# Reading a nanobody interface one substitution at a time

The starting design is a nanobody set against a bacterial protein annotated as containing a putative restriction endonuclease domain. Nothing here has been tested at the bench: structures and effects on binding are all computed.

Target sequence: MTLKTQPQYGFEDYLAAERAGCDVKHEYVNGEVFAMTGASFTHNLIVLNLGSELRARLKGTPCHVLPSDMRVRIEAANAGKYPDLVALCEAPRFHDDRQDVLLNPALIVEVLSASTEAYDRGGKFATYRRLPSLEEYVLVSQHRPLVEVFTRQPDGRWILSETEGLDAEVAFASLGCRVAMREIYDKVDFEQGERGED

Starting nanobody: QVQLVESGGGLVQAGGSLRLSCAASGFTEPIVKTHWYRQAPGKEREWVAAINNILQRTHYADSVKGRFTISRDNAKNTVYLQMNSLKPEDTAVYYCNVRTFRGTDPNGGYWGQGTQVTVSS

The predicted pose of the binder on its target:
Amino acid sequence: MTLKTQPQYGFEDYLAAERAGCDVKHEYVNGEVFAMTGASFTHNLIVLNLGSELRARLKGTPCHVLPSDMRVRIEAANAGKYPDLVALCEAPRFHDDRQDVLLNPALIVEVLSASTEAYDRGGKFATYRRLPSLEEYVLVSQHRPLVEVFTRQPDGRWILSETEGLDAEVAFASLGCRVAMREIYDKVDFEQGERGED
Amino acid sequence: QVQLVESGGGLVQAGGSLRLSCAASGFTEPIVKTHWYRQAPGKEREWVAAINNILQRTHYADSVKGRFTISRDNAKNTVYLQMNSLKPEDTAVYYCNVRTFRGTDPNGGYWGQGTQVTVSS
């Protein structure tokens, strides 16, 4: 569902429409609304695998990991998004008492698809960097065992670390844990993906 | 062998200050994060503060922001919790929890034995 009014269409208008509900989620950026596409089987599998591994490693800590239904508001970019996973290690802050719009994620994960990859690497990351709370941004490939982690440095720079291969482990400094690539990609068939999923 | 030793607890009057220490030894991996938790009698353990050594960021529970400061002395491999303007509700056993990048530990960390802080009114 595409909402029409611009540039007068504010975040509160978007949120009211999104809360009223339909089967298609929308992202909001500075007056514009974008319908989200459905996720592939492989995309969903990777999200659950990584989410489960993080959940296991975060037990007993203050950190939470949340799935893609958690809306995130990026106030400084006038944006609302649904990351594939979010994690945070402080008390959650919310837009309002409904507690369905998170303000302070420390880590955001996006699982790349061919249709969204350029945006996830470019404009979406630029929007997420406007979150003061964001410590790491994670891009997960669907077509080979590759995870890229952008880590915010104390001086404001971002450093890219790549982990490639099923025998490697990816580190998430913001969360204080490592996850095996083999677990992230459990049951993923890269040869089938290459043949048929473009 | 890994050891975590908390110290610095005690009895203090409301409005006073204490500094807790968490001294770490025997770690073969870099320490990534250190947390302080506390547990008052009859209550669940609650998170208080954290320092991420790699990202050089500190985090605080709302109940202690502005009163407590977490810091690290890399030379001594020790994390401190400076507690100012103490209130009776700060009375608890304080525990440090240290995390490394261990992938096989489901709890992801090491716990000290705790140090008692008692704040009299």

Residues are numbered sequentially along each chain, not by an antibody scheme.

The nanobody's Lys33 (CDR1), Asn52 (CDR2) and Arg99 (CDR3) hydrogen-bond to backbone in the target's Ala171–Arg178 stretch, where Phe101 of CDR3 also rests. The rest of CDR2 reaches toward the target's Glu90, Glu135 and Pro154, while the binder's His35, Tyr37 and Trp47 meet the target loop carrying Gly60 and Pro62. Each round is compared with the baseline, the best design so far.

## Round 1: L55Q

What happens when Leu55 in CDR2 becomes glutamine?

Prediction: The substitution is strongly deleterious. Leucine lies against the target's Glu135, Ala173 and Ser174, whereas the variant cannot be placed with confidence. A polar amide probably suits this pocket less well than a hydrocarbon.

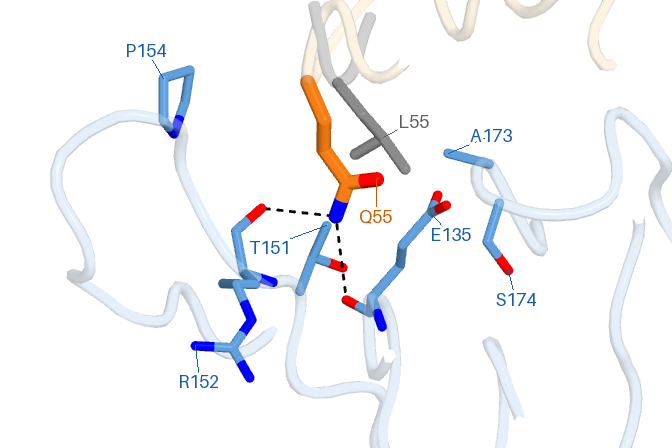
L55Q near target Glu135, Ala173 and Ser174, with the old side chain gray, the new one orange and the target's residues blue. In every panel, a dashed line is a polar contact in that particular model; some don't hold up in repeat predictions, and the text doesn't count them.

## Round 2: P106W

How does tryptophan fare in place of Pro106 in CDR3?

Prediction: The predicted effect is negative. Proline grazes the target's Ala56, Arg57 and Lys59; tryptophan brushes only Lys59. The added bulk gains no packing, and the loop may miss proline's stiffness.

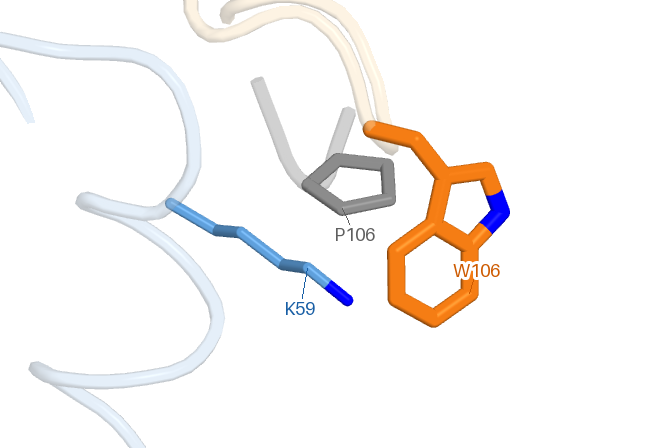
P106W beside target Lys59, with the old binder laid onto the new pose.

## Round 3: V32I

What does one more carbon do at Val32 in CDR1?

Prediction: V32I is strongly deleterious. Valine only skims the target's Ala173 and Gly176, and isoleucine leaves the pose uncertain. Space may be tight, though such faint contacts do not explain the size of the loss.

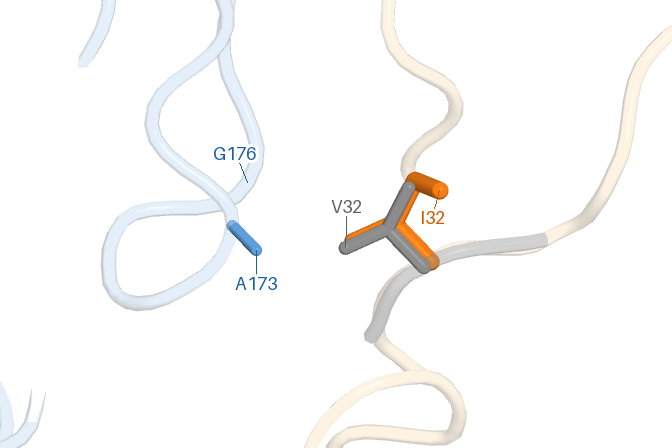
V32I with target Ala173 and Gly176.

## Round 4: T100L

Suppose Thr100 in CDR3 becomes leucine: what follows?

Prediction: The effect is negative. Threonine has just a glancing contact with the target's Gly176, yet no reliable pose emerges with leucine. Threonine's role may lie in shaping the loop.

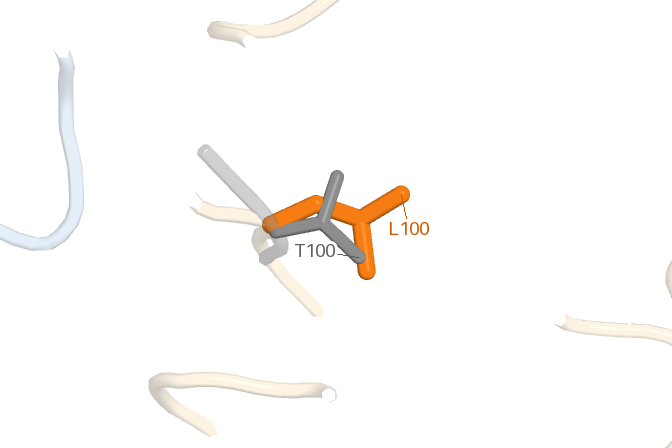
T100L, with no target residue close enough to be drawn.

## Round 5: R57A

What comes of trimming Arg57 in CDR2 to alanine?

Prediction: This is deleterious. Arginine forms a salt bridge with the target's Glu135 and hydrogen-bonds to its Pro132 backbone, though it sits near the like-charged target Arg152. Alanine can make neither bond, which may be why its pose is uncertain.

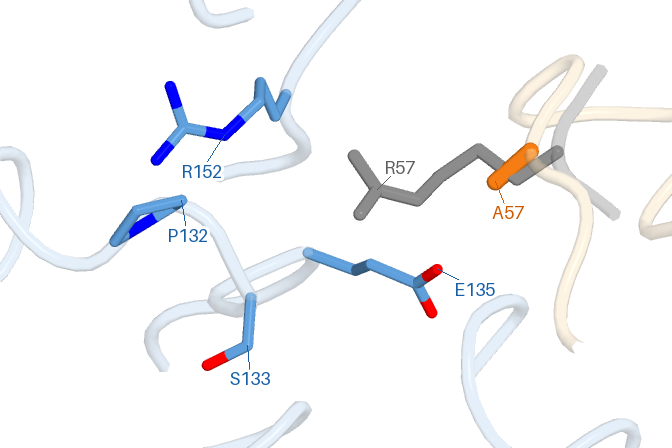
R57A among target Pro132, Ser133, Glu135 and Arg152.

## Round 6: H59R/P106Q

How do arginine at CDR2 position 59 and glutamine at CDR3 position 106 fare together?

Prediction: The pair is strongly deleterious. His59 hydrogen-bonds to the target's Glu90 and Glu135, while Pro106 makes only light contact. Arginine might seem suited to two acids, but the variant finds no convincing pose. The two substitutions' effects cannot be separated.

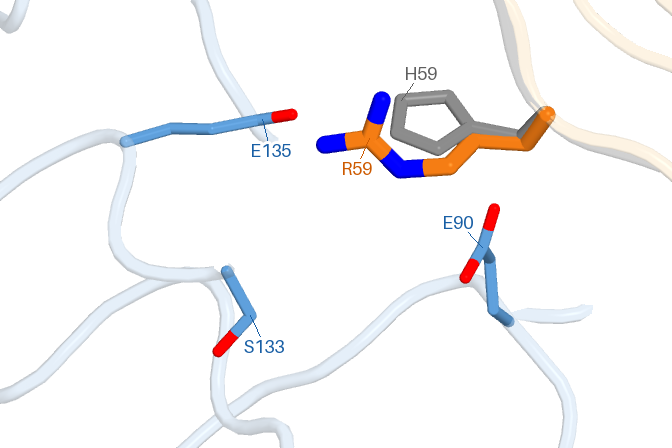
H59R, laid onto the earlier design's pose, near target Glu90, Ser133 and Glu135.

## Round 7: Q56E

What does a negative charge do at Gln56 in CDR2?

Prediction: Q56E is neutral and is not kept. The similarly shaped glutamate leans on the target's Pro154 just as glutamine does. Elsewhere, the binder's Arg102 comes to rest against the target's Arg178.

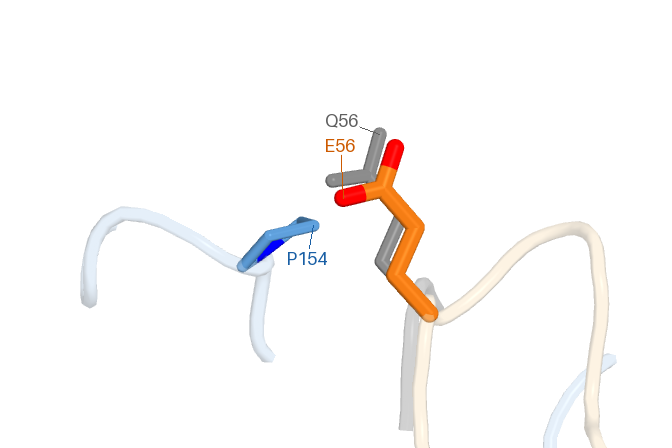
Q56E next to target Pro154.

## Round 8: T58N

And if Thr58 in CDR2 becomes asparagine?

Prediction: The effect is neutral, so the baseline stands. Both small polar residues merely brush the target's Glu90, suggesting that little is at stake.

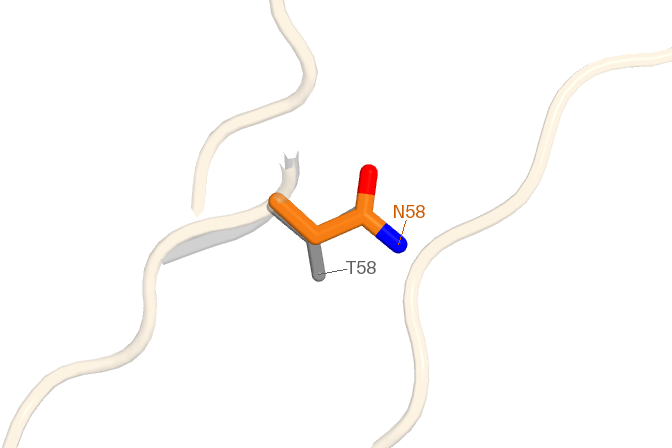
T58N, with no target residue near enough to show.

## Round 9: L55Q/Q56M

What happens when glutamine at 55 is joined by methionine at 56 in CDR2?

Prediction: The predicted effect is strongly negative. No dependable pose replaces the packing of Leu55, or that of Gln56 on the target's Pro154. L55Q alone does similar harm, so this says little about methionine.

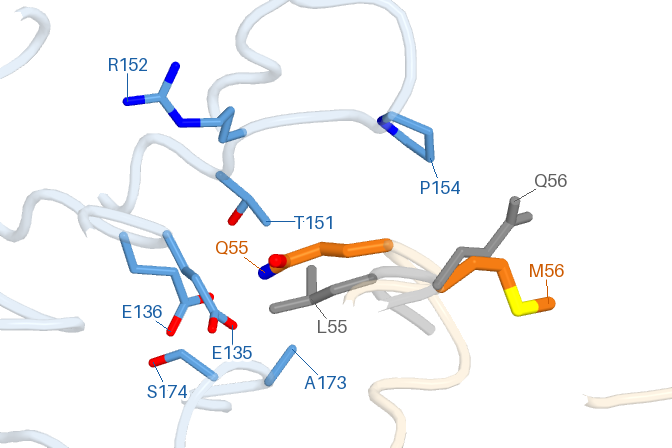
L55Q/Q56M with target Glu135, Pro154, Ala173 and Ser174.

## Round 10: F101K

How does lysine do in place of Phe101 in CDR3?

Prediction: It is strongly deleterious. The ring covers the target's Ala171, Ala173, Cys177 and Arg178; with lysine, the placement is unreliable. A flexible cation is probably a poor match for a largely nonpolar patch bordered by arginine.

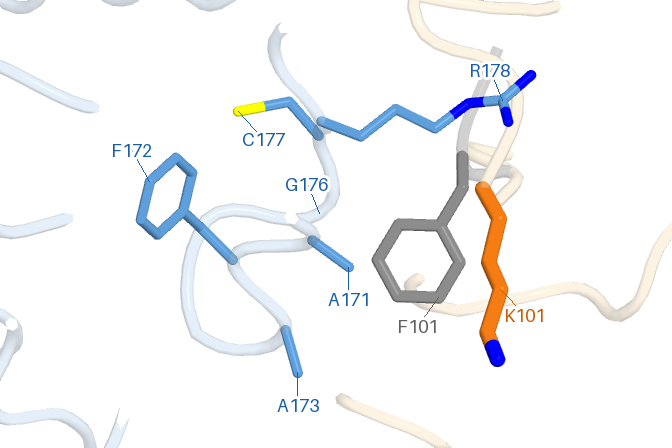
F101K over target Ala171, Ala173, Cys177 and Arg178.

## Round 11: R57S

What about serine in place of Arg57 in CDR2?

Prediction: R57S is neutral and is not carried forward. The salt bridge and the bond to the target's Pro132 disappear, as does the nearness of like charges, but serine hydrogen-bonds to the target's Glu135. Taken with the alanine result, this suggests that a polar partner for Glu135 matters more than charge.

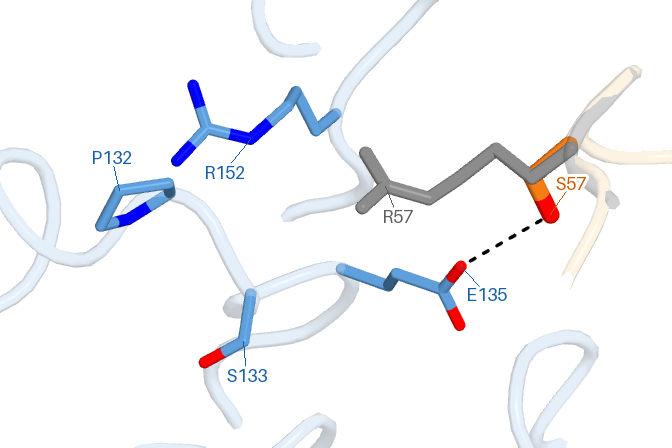
R57S among target Pro132, Ser133, Glu135 and Arg152.

## Round 12: K33Y/F101Y

What do tyrosines at Lys33 in CDR1 and Phe101 in CDR3 bring?

Prediction: The pair is beneficial and becomes the baseline. Tyr33 keeps lysine's hydrogen bond to the target's Ser174 backbone and its contact with Gly176, and adds Leu175. Tyr101 retains phenylalanine's partners and also reaches the target's Gly176. Broader packing plausibly explains the gain, but neither substitution can be credited alone.

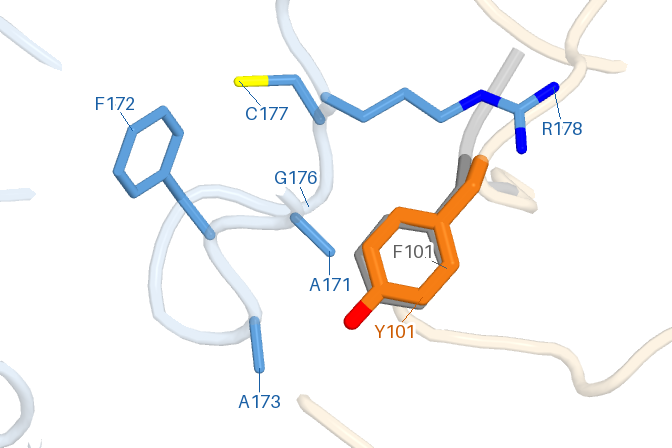
F101Y over target Ala171, Ala173, Gly176, Cys177 and Arg178.

## Round 13: N52I/Y101L

How do isoleucine at Asn52 in CDR2 and leucine at Tyr101 in CDR3 fare?

Prediction: Together they are strongly deleterious. Isoleucine cannot form asparagine's hydrogen bond to the target's Ala173 backbone, and leucine lacks tyrosine's broad ring. The pose becomes uncertain, and either change could be responsible.

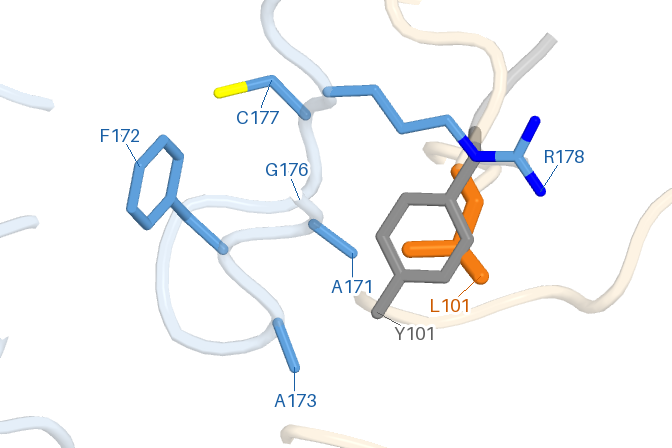
Y101L with target Ala171, Ala173, Gly176, Cys177 and Arg178.

## Round 14: Y101L

What does leucine at 101 do on its own?

Prediction: The effect is strongly negative. Leucine still meets the target's Arg178 but loses Ala171, Ala173, Gly176 and Cys177. The patch seems to call for a flat ring, not hydrophobicity alone. This loss could account for the previous round, leaving the effect of N52I unknown.

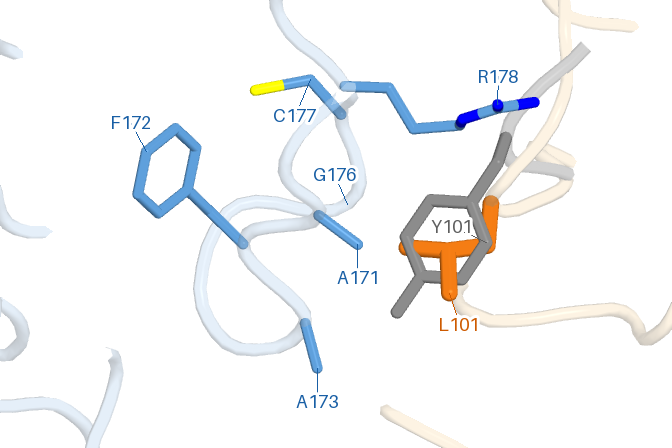
Y101L alone, facing the target's Ala171–Arg178 stretch.

## Round 15: R102D

What follows from reversing the charge at Arg102 in CDR3?

Prediction: R102D is beneficial and joins the baseline. Arginine presses against the target's Arg178, bringing two positive charges together. Aspartate makes no persistent target contact in this model, so relief of repulsion is the likely reason.

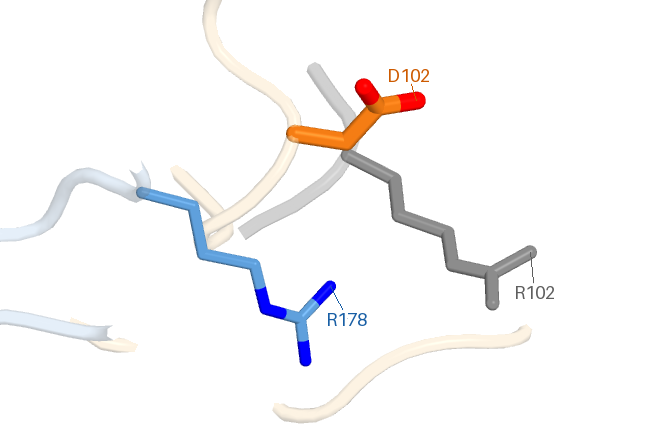
R102D near target Arg178.

## Round 16: L55S

How does serine serve in place of Leu55 in CDR2?

Prediction: The predicted effect is strongly negative. Serine hydrogen-bonds to the target's Glu135 but gives up leucine's packing on Glu135, Ala173 and Ser174. As with glutamine, polarity appears to be a poor trade for nonpolar bulk.

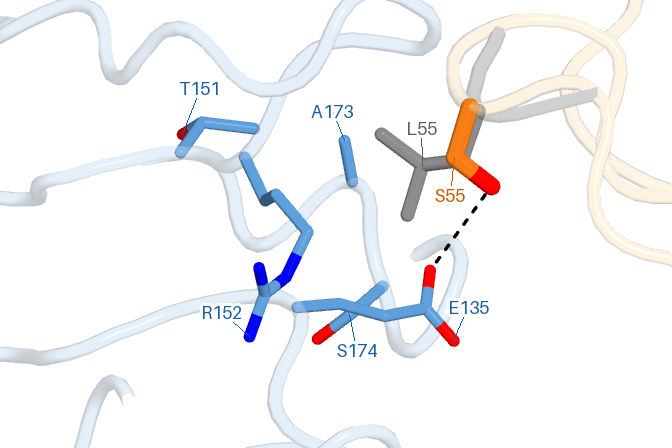
L55S with target Glu135, Ala173 and Ser174.

## Round 17: D105G

What happens when Asp105 in CDR3 becomes glycine?

Prediction: The substitution is beneficial and is kept. Aspartate has no lasting target contact, while glycine grazes the target's Ala56, Arg57 and Lys59. The binder's Tyr37 also loses its hydrogen bond to the target's Gly60 backbone. These contacts do not explain the gain; glycine may let the loop settle more easily.

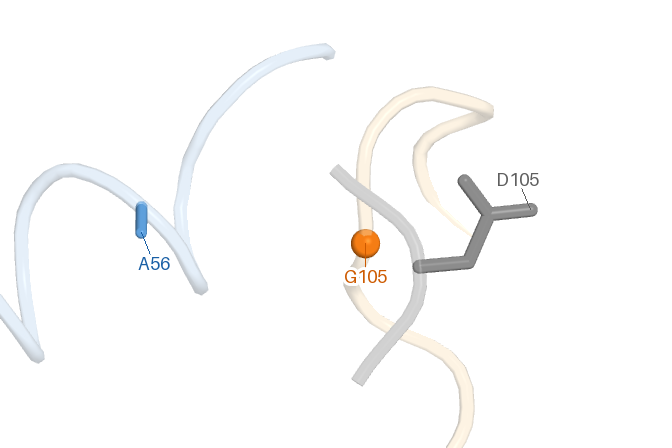
D105G beside target Ala56.

## The resulting design

The best design carries K33Y/F101Y/R102D/D105G. It is predicted to be much better than the start, with moderate confidence in the interface. In this model, the binder's Asp102 and Glu29 both form salt bridges with the target's Arg178.

Final nanobody: QVQLVESGGGLVQAGGSLRLSCAASGFTEPIVYTHWYRQAPGKEREWVAAINNILQRTHYADSVKGRFTISRDNAKNTVYLQMNSLKPEDTAVYYCNVRTYDGTGPNGGYWGQGTQVTVSS

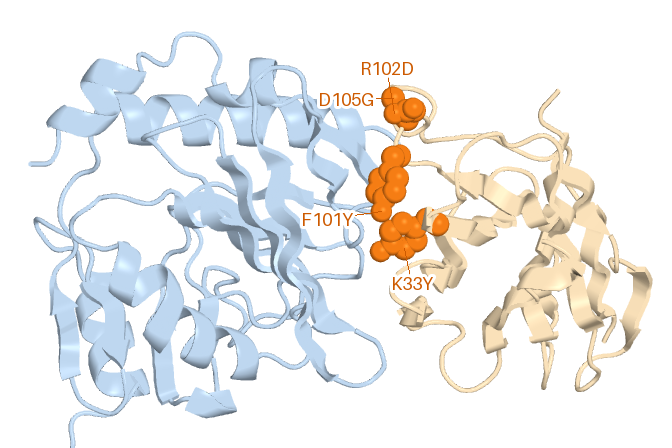
The whole final complex, with the target pale blue, the binder pale orange and the side chains that differ from the start as orange spheres.

## What this target wants

The predictions favor broad coverage of the target's Ala171–Arg178 stretch. On the binder, that means an aromatic ring at 101, leucine at 55, and acidic rather than basic character at 102, near the target's Arg178. Tyrosine at 33 is favored in company with Tyr101. The binder's Tyr33, Asn52 and Arg99 supply hydrogen bonds to this stretch's backbone.

Around that core, the models favor a side chain at binder position 57 that can bond to the target's Glu135, whether arginine or serine, and glycine at 105. Binder positions 56 and 58 tolerate the conservative swaps tried.

The predictions disfavor glutamine or serine at 55, lysine or leucine at 101, and alanine at 57. They also disfavor the larger side chains tried at 32, 100 and 106, where light contact with the target does not mean a position is free to change.